# Interface substitutions in a minibinder against a Saprospirales NUDIX protein

The starting design was a helical minibinder of 90 residues, set against a NUDIX domain-containing protein from Saprospirales. All structures and binding outcomes described here were computed, not measured.

Target sequence: MANYIQTLRNLVGNRTIIHPAARIILENEAGEILLIRRKDNGRWGLIAGGLEEGEDITSCIIREVREETGLVIREPEGIGLSTRPETESVTYPNGDQVQYFTVVFYARHWTGELRMETDQTHEARFFPKDRLPELPPNEAPSLAWLEEYKQTGKFIIA

Starting binder sequence: MTEIEKEYRKLAKKLIKFAKKFIKADLKDEDAVSSLSKEYKEIEKEHIELFLSDPENEGVPIFGEAMDELIMVGPLKGGKKAIEILEKLL

The binder lay across two main patches. At the first, binder Asp68 formed salt bridges with target Arg38 and Arg43 and a hydrogen bond with Asn41, while binder Phe51 and Glu56 engaged target Arg37. At the second, binder Phe18, Phe22, Tyr40 and Ile71 gathered around target Pro93. Each trial made several binder substitutions in the incumbent, the best design up to that point.

## The arginine patch and its surroundings

Trial 1 changed proline 55 to lysine and aspartate 68 to asparagine. In comparison to the incumbent, this binder showed a large loss of predicted affinity. It could not be placed reliably on the target. Asparagine lacks the charge that paired binder Asp68, in helix 3, with two target arginines. Lysine also put a positive charge in the loop whose backbone had hydrogen-bonded to target Arg37, so either change could have been responsible.

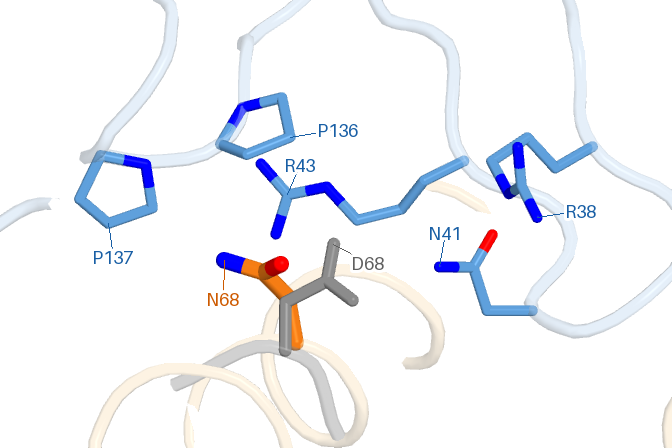
Aspartate 68 to asparagine near target Arg38, Asn41 and Arg43, with the old side chain gray, the new one orange and target residues blue. Only one of the repeated predictions is pictured each time, with dashes for its possible hydrogen bonds; some don't hold up in repeat predictions, and the text doesn't count them.

For trial 2, phenylalanine 22 to tyrosine, leucine 52 to phenylalanine and aspartate 68 to asparagine, the model expected binding to fall steeply. Again no dependable pose emerged. Binder Phe22 had rested on target Pro93, and Leu52 had only grazed target His122. The recurrence of Asn68 cast suspicion on the lost charge.

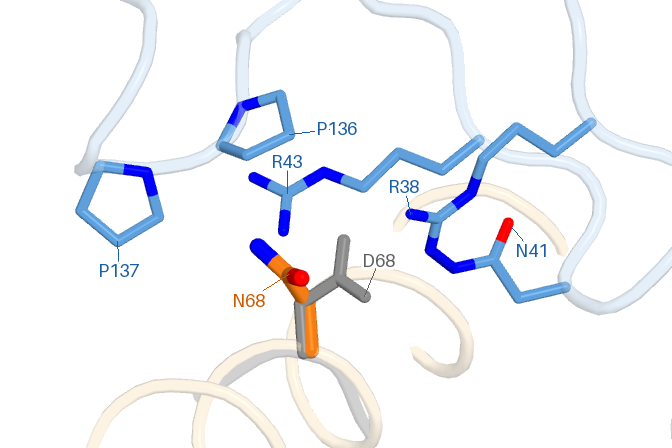
Aspartate 68 to asparagine near target Arg38 and Arg43, with the variant overlaid on the earlier design's pose.

The trial 3 variant, with phenylalanine 51 to tyrosine, glutamate 65 to histidine and glutamate 69 to tyrosine, seemed in prediction to bind less strongly than the incumbent. Binder His65 hydrogen-bonded to target Arg43 and Glu134, and Tyr69 reached target Pro137. However, Tyr51 in helix 2 lost touch with target Lys39 and His122. The binder's polar bonds to target Arg37 and the Asn41 backbone also disappeared, perhaps outweighing the gains.

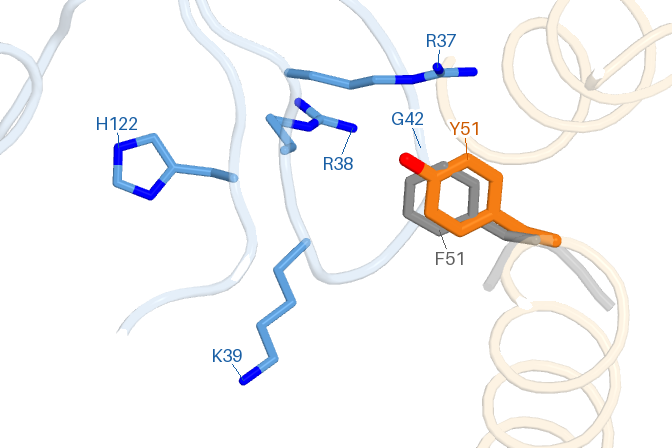
Phenylalanine 51 to tyrosine beside target Arg37, Lys39, Gly42 and His122.

Trial 4 combined phenylalanine 51 to tyrosine, glutamate 69 to tryptophan and methionine 72 to lysine, and showed a loss of predicted affinity. This time binder Tyr51 kept the phenylalanine's contacts, and Trp69 lay against target Pro137. Binder Lys72 traded the methionine's packing on that proline for a salt bridge with target Glu139, but sat near target Arg38, which may have repelled it.

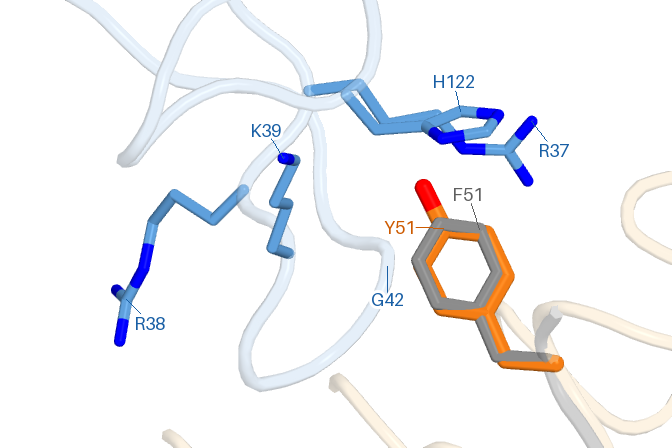
Phenylalanine 51 to tyrosine among target Arg37, Arg38, Lys39, Gly42 and His122.

For trial 5, leucine 27 to serine, glycine 64 to tryptophan and methionine 72 to glutamine, the model expected binding to fall sharply. The binder's placement became uncertain. Its Gly64 had lain close to target Asn41 and Arg43, possibly leaving no room for tryptophan, and the other substitutions each removed a hydrophobic loop side chain.

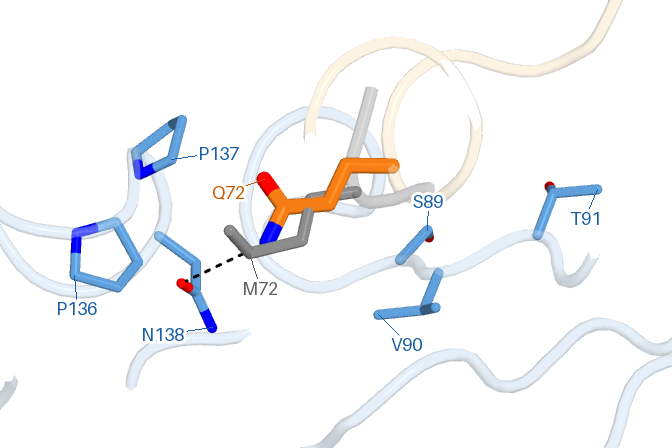
Methionine 72 to glutamine near target Ser89, Val90, Pro136 and Pro137.

## The target's Pro93 loop and Glu134

The trial 6 variant, with serine 37 to aspartate, glutamate 65 to arginine and isoleucine 71 to leucine, was predicted to bind more strongly and became the incumbent. Binder Arg65 replaced a like-charge encounter with target Glu134 by a salt bridge, a plausible source of the gain. Binder Asp37 touched target Pro93 as well as Asn94. Binder Leu71 gave up target Val90 and Tyr92 but kept Pro93 and the backbone hydrogen bond to Thr91. Elsewhere, binder Leu27 settled against target Gln97, and Leu52 against target His122.

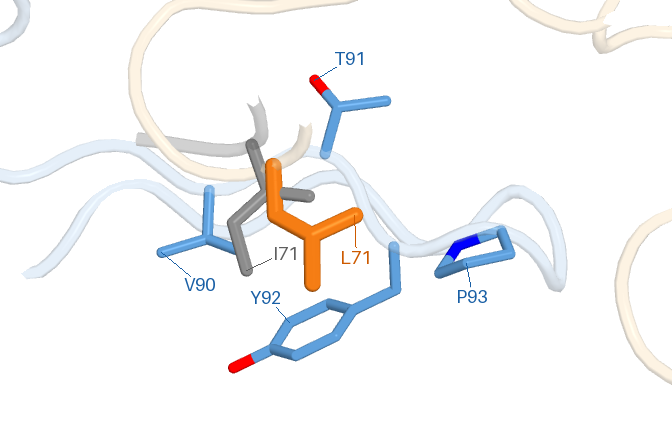
Isoleucine 71 to leucine beside target Val90, Thr91, Tyr92 and Pro93.

In trial 7, the binder carrying phenylalanine 22 to leucine, leucine 36 to valine and leucine 52 to phenylalanine showed a large loss of predicted affinity. No reliable complex was obtained. Smaller side chains at 22 and 36 may have loosened the binder's hold around target Thr91 and Pro93, although Phe52 had also featured in the steep fall of trial 2.

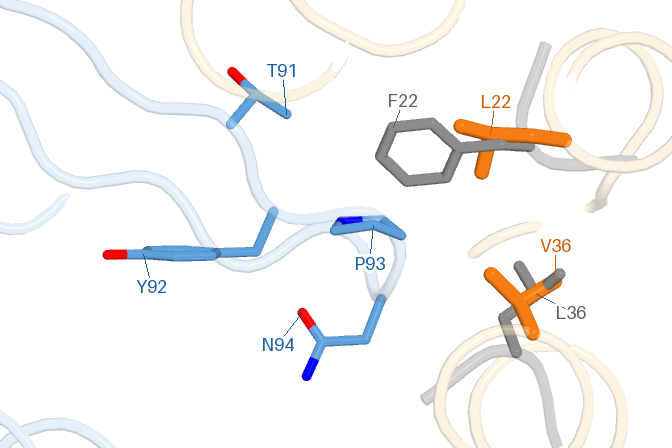
Phenylalanine 22 to leucine and leucine 36 to valine near target Thr91 to Asn94.

For trial 8, aspartate 37 to serine, isoleucine 48 to valine and methionine 72 to glutamine, the model expected binding to fall. Binder Ser37 no longer reached target Pro93, while Val48 still touched target Asp40. Binder Met72 had packed along target Pro136, Pro137 and Asn138, but the polar glutamine merely brushed them, suggesting that this surface suited a hydrophobic partner.

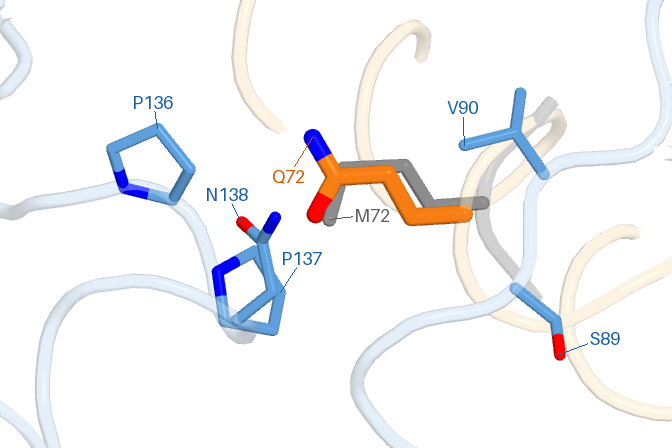
Methionine 72 to glutamine beside target Pro136, Pro137 and Asn138.

The trial 9 variant, with arginine 65 to lysine and leucine 71 to tryptophan, appeared in the model to bind less strongly than the incumbent. Binder Lys65 preserved the salt bridge to target Glu134, and Trp71 added packing on target Tyr92. Yet binder Phe22 left target Thr91 and Leu27 left target Gln97, as though the bulky ring had displaced them.

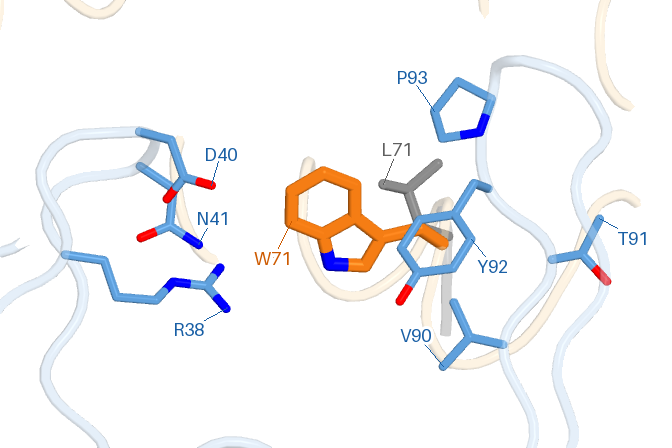
Leucine 71 to tryptophan near target Arg38, Asn41, Tyr92 and Pro93.

Trial 10 introduced leucine 36 to tyrosine, tyrosine 40 to leucine and histidine 47 to arginine, with a large loss of predicted affinity. The pose was unresolved. These helix 2 changes removed the binder ring that lay on target Pro93 and the histidine that bonded to the target Asn41 backbone. Arginine may also have been poorly suited to so basic a neighbourhood.

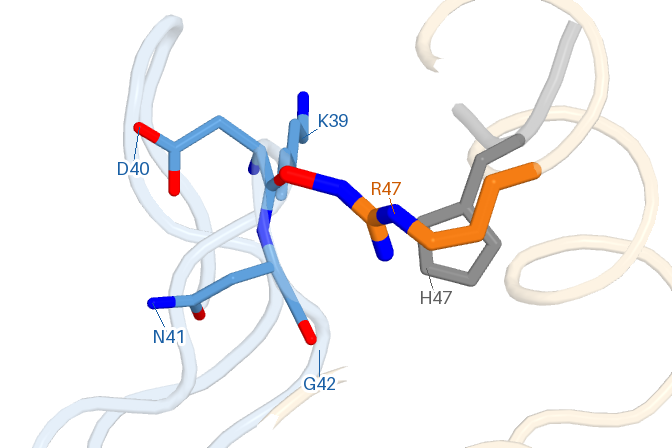
Histidine 47 to arginine beside target Lys39, Asp40, Asn41 and Gly42.

For trial 11, aspartate 37 to serine, histidine 47 to tyrosine and leucine 71 to threonine, the model expected binding to fall markedly. Binder Tyr47 and Thr71 retained their predecessors' contacts. Binder Ser37 lost target Pro93, Leu27 lost target Gln97, and Met67 lost target Asn41. These modest changes did not fully explain the size of the drop.

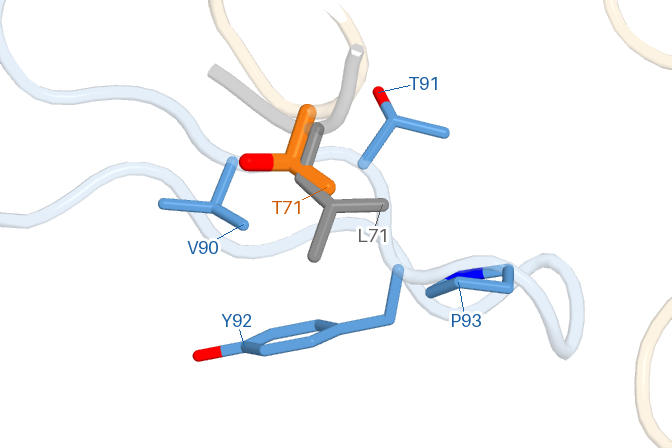
Leucine 71 to threonine beside target Val90, Thr91, Tyr92 and Pro93.

The trial 12 variant, with lysine 28 to isoleucine and leucine 36 to glutamate, was predicted to bind far less strongly and had no trustworthy pose. Binder Lys28 had only skimmed target Asn14, and Leu36 target Pro93, so direct contacts offered little explanation. A charge at 36 may have disturbed hydrophobic packing nearby.

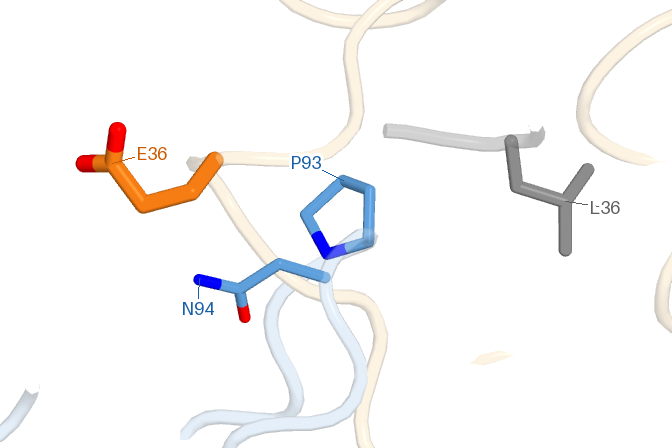
Leucine 36 to glutamate near target Pro93 and Asn94, with the variant overlaid on the earlier design's pose.

## Helix 2 and the rim of the site

In trial 13, the binder carrying glutamate 44 to serine, proline 61 to isoleucine and arginine 65 to histidine showed essentially no change in predicted affinity, and the incumbent was retained. Binder Ser44 removed a like charge near target Asp40, His65 hydrogen-bonded to target Glu134 in place of the salt bridge, and Ile61 made only glancing contact. Packing on target His122 and Gly42 diminished, so gains and losses may have cancelled.

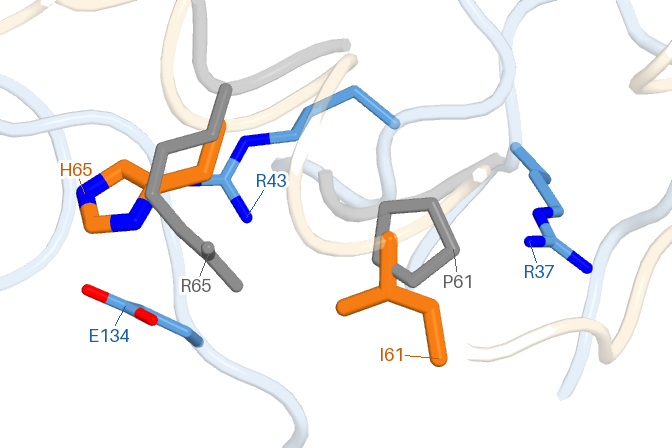
Arginine 65 to histidine and proline 61 to isoleucine near target Arg37, Arg43 and Glu134.

For trial 14, valine 33 to leucine and isoleucine 48 to tyrosine, the model expected binding to rise, and both were carried forward. The longer binder Leu33 covered target Gly95 as well as Asn94. Binder Tyr48 lay on target Lys39 instead of Asp40, and an aromatic ring can sit well along a lysine chain. This packing apparently outweighed the loss of binder His47's hydrogen bond and Leu52's contact with target His122.

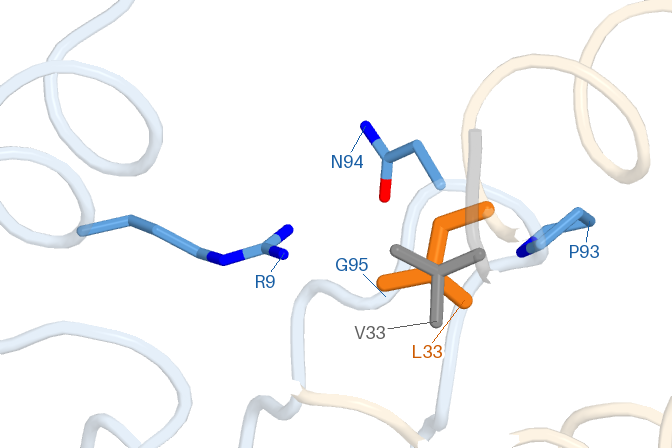
Valine 33 to leucine near target Arg9, Pro93, Asn94 and Gly95.

The trial 15 variant, with leucine 33 to aspartate, phenylalanine 51 to methionine and leucine 71 to alanine, seemed in prediction to bind far less strongly. It found no convincing position. Packing on target Asn94 and Gly95, on Arg37 and His122, and on Pro93 was put at risk simultaneously, so no single cause could be assigned.

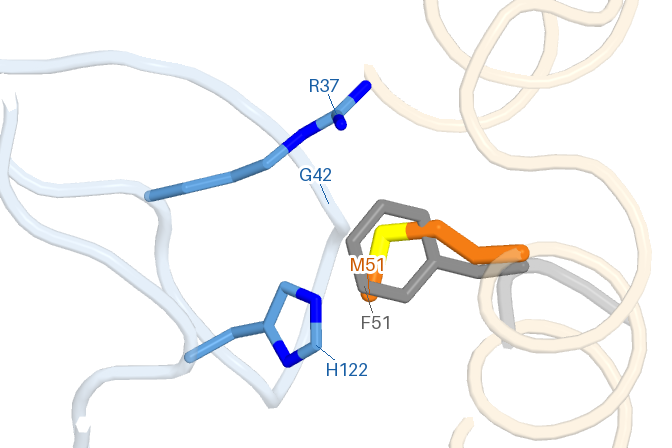
Phenylalanine 51 to methionine beside target Arg37, Gly42 and His122.

Trial 16 changed leucine 27 to serine, lysine 28 to arginine and glutamate 44 to arginine, and showed a loss of predicted affinity. Binder Arg44 met target Asp40 without forming a salt bridge, Arg28 stayed peripheral, and His47 regained its hydrogen bond. The short binder Ser27 could not reach target Gln97, which may explain the decline.

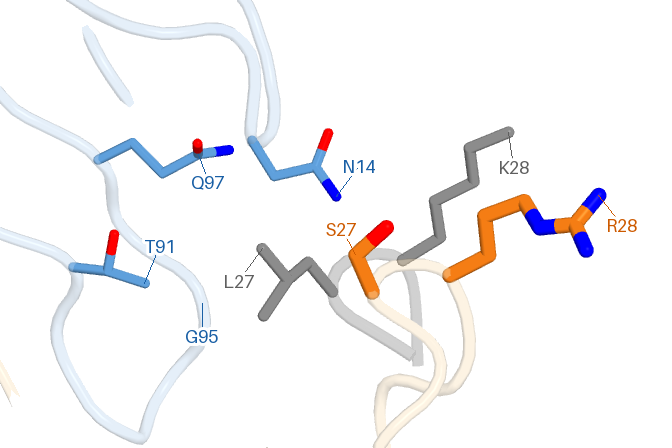
Leucine 27 to serine and lysine 28 to arginine near target Asn14 and Gln97.

For trial 17, lysine 28 to aspartate, leucine 36 to methionine and valine 73 to isoleucine, the model expected binding to rise, and this variant became the incumbent. The new residues made only slight contact: Asp28 with target Asn14, Met36 with target Pro93, and Ile73 with target Glu86 and Ser89. The benefit may have been indirect, since binder Glu30 gained a salt bridge with target Arg9, even as Phe22 left target Pro93 and Met72 left target Asn138.

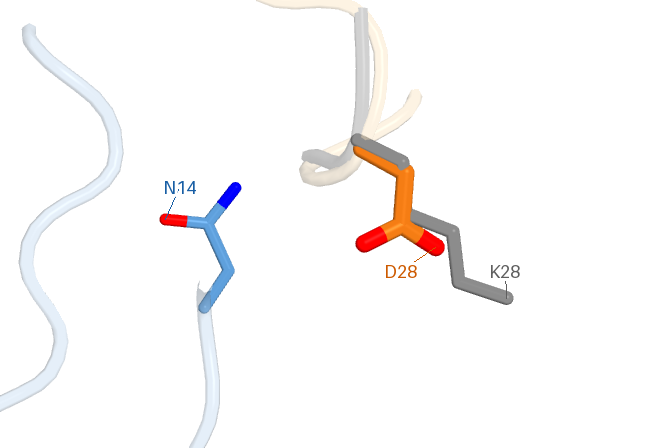
Lysine 28 to aspartate beside target Asn14.

The trial 18 variant, with glutamate 44 to lysine, tyrosine 48 to glutamate and aspartate 68 to serine, was predicted to bind far less strongly. Its position on the target was uncertain. Binder Lys44 removed a like charge near target Asp40, but Glu48 discarded the ring on target Lys39, and neutral Ser68 could not form salt bridges with target Arg38 and Arg43.

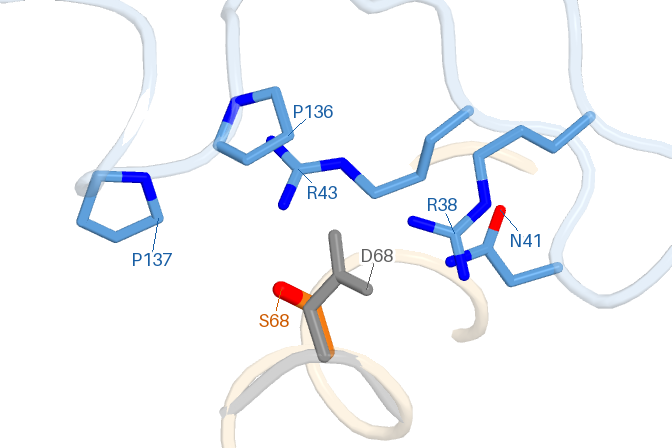
Aspartate 68 to serine near target Arg38, Asn41 and Arg43, with the variant overlaid on the earlier design's pose.

## What the target favored

The best design came from trial 17 and carried the substitutions of trials 6, 14 and 17. Its modelled interface was well defined, and its predicted binding far exceeded that of the start.

Final binder sequence: MTEIEKEYRKLAKKLIKFAKKFIKADLDDEDALSSMDKEYKEIEKEHYELFLSDPENEGVPIFGRAMDELLMIGPLKGGKKAIEILEKLL

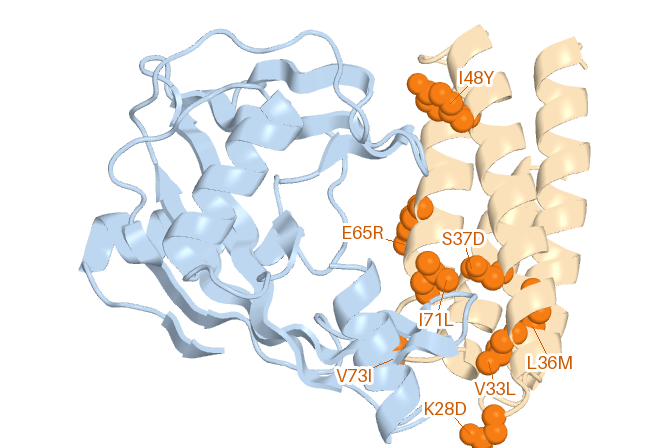
The final complex, with the target pale blue, the binder pale orange and side chains differing from the start as orange spheres.

Because substitutions came in groups, these preferences were inferred. The predictions favored acidic binder residues facing target arginines: Asp68 at Arg38 and Arg43, Glu56 at Arg37, and Glu30 at Arg9. Every variant lacking Asp68 lost its pose. Opposite target Glu134, arginine at binder position 65 was favored, with histidine apparently tolerated.

The predictions also favored aromatic binder side chains at Phe22 and Tyr40, around target Thr91 to Pro93, and at Tyr48 and Phe51, on target Lys39 and Arg37. Medium-sized hydrophobic residues suited the remaining packing: binder Leu71 on target Pro93, Leu33 on target Asn94 and Gly95, Leu27 on target Gln97, and Met72 on target Pro137. They argued against neutralizing binder position 68, placing very large or small side chains at 71, and making 27, 33, 36 or 72 polar or charged.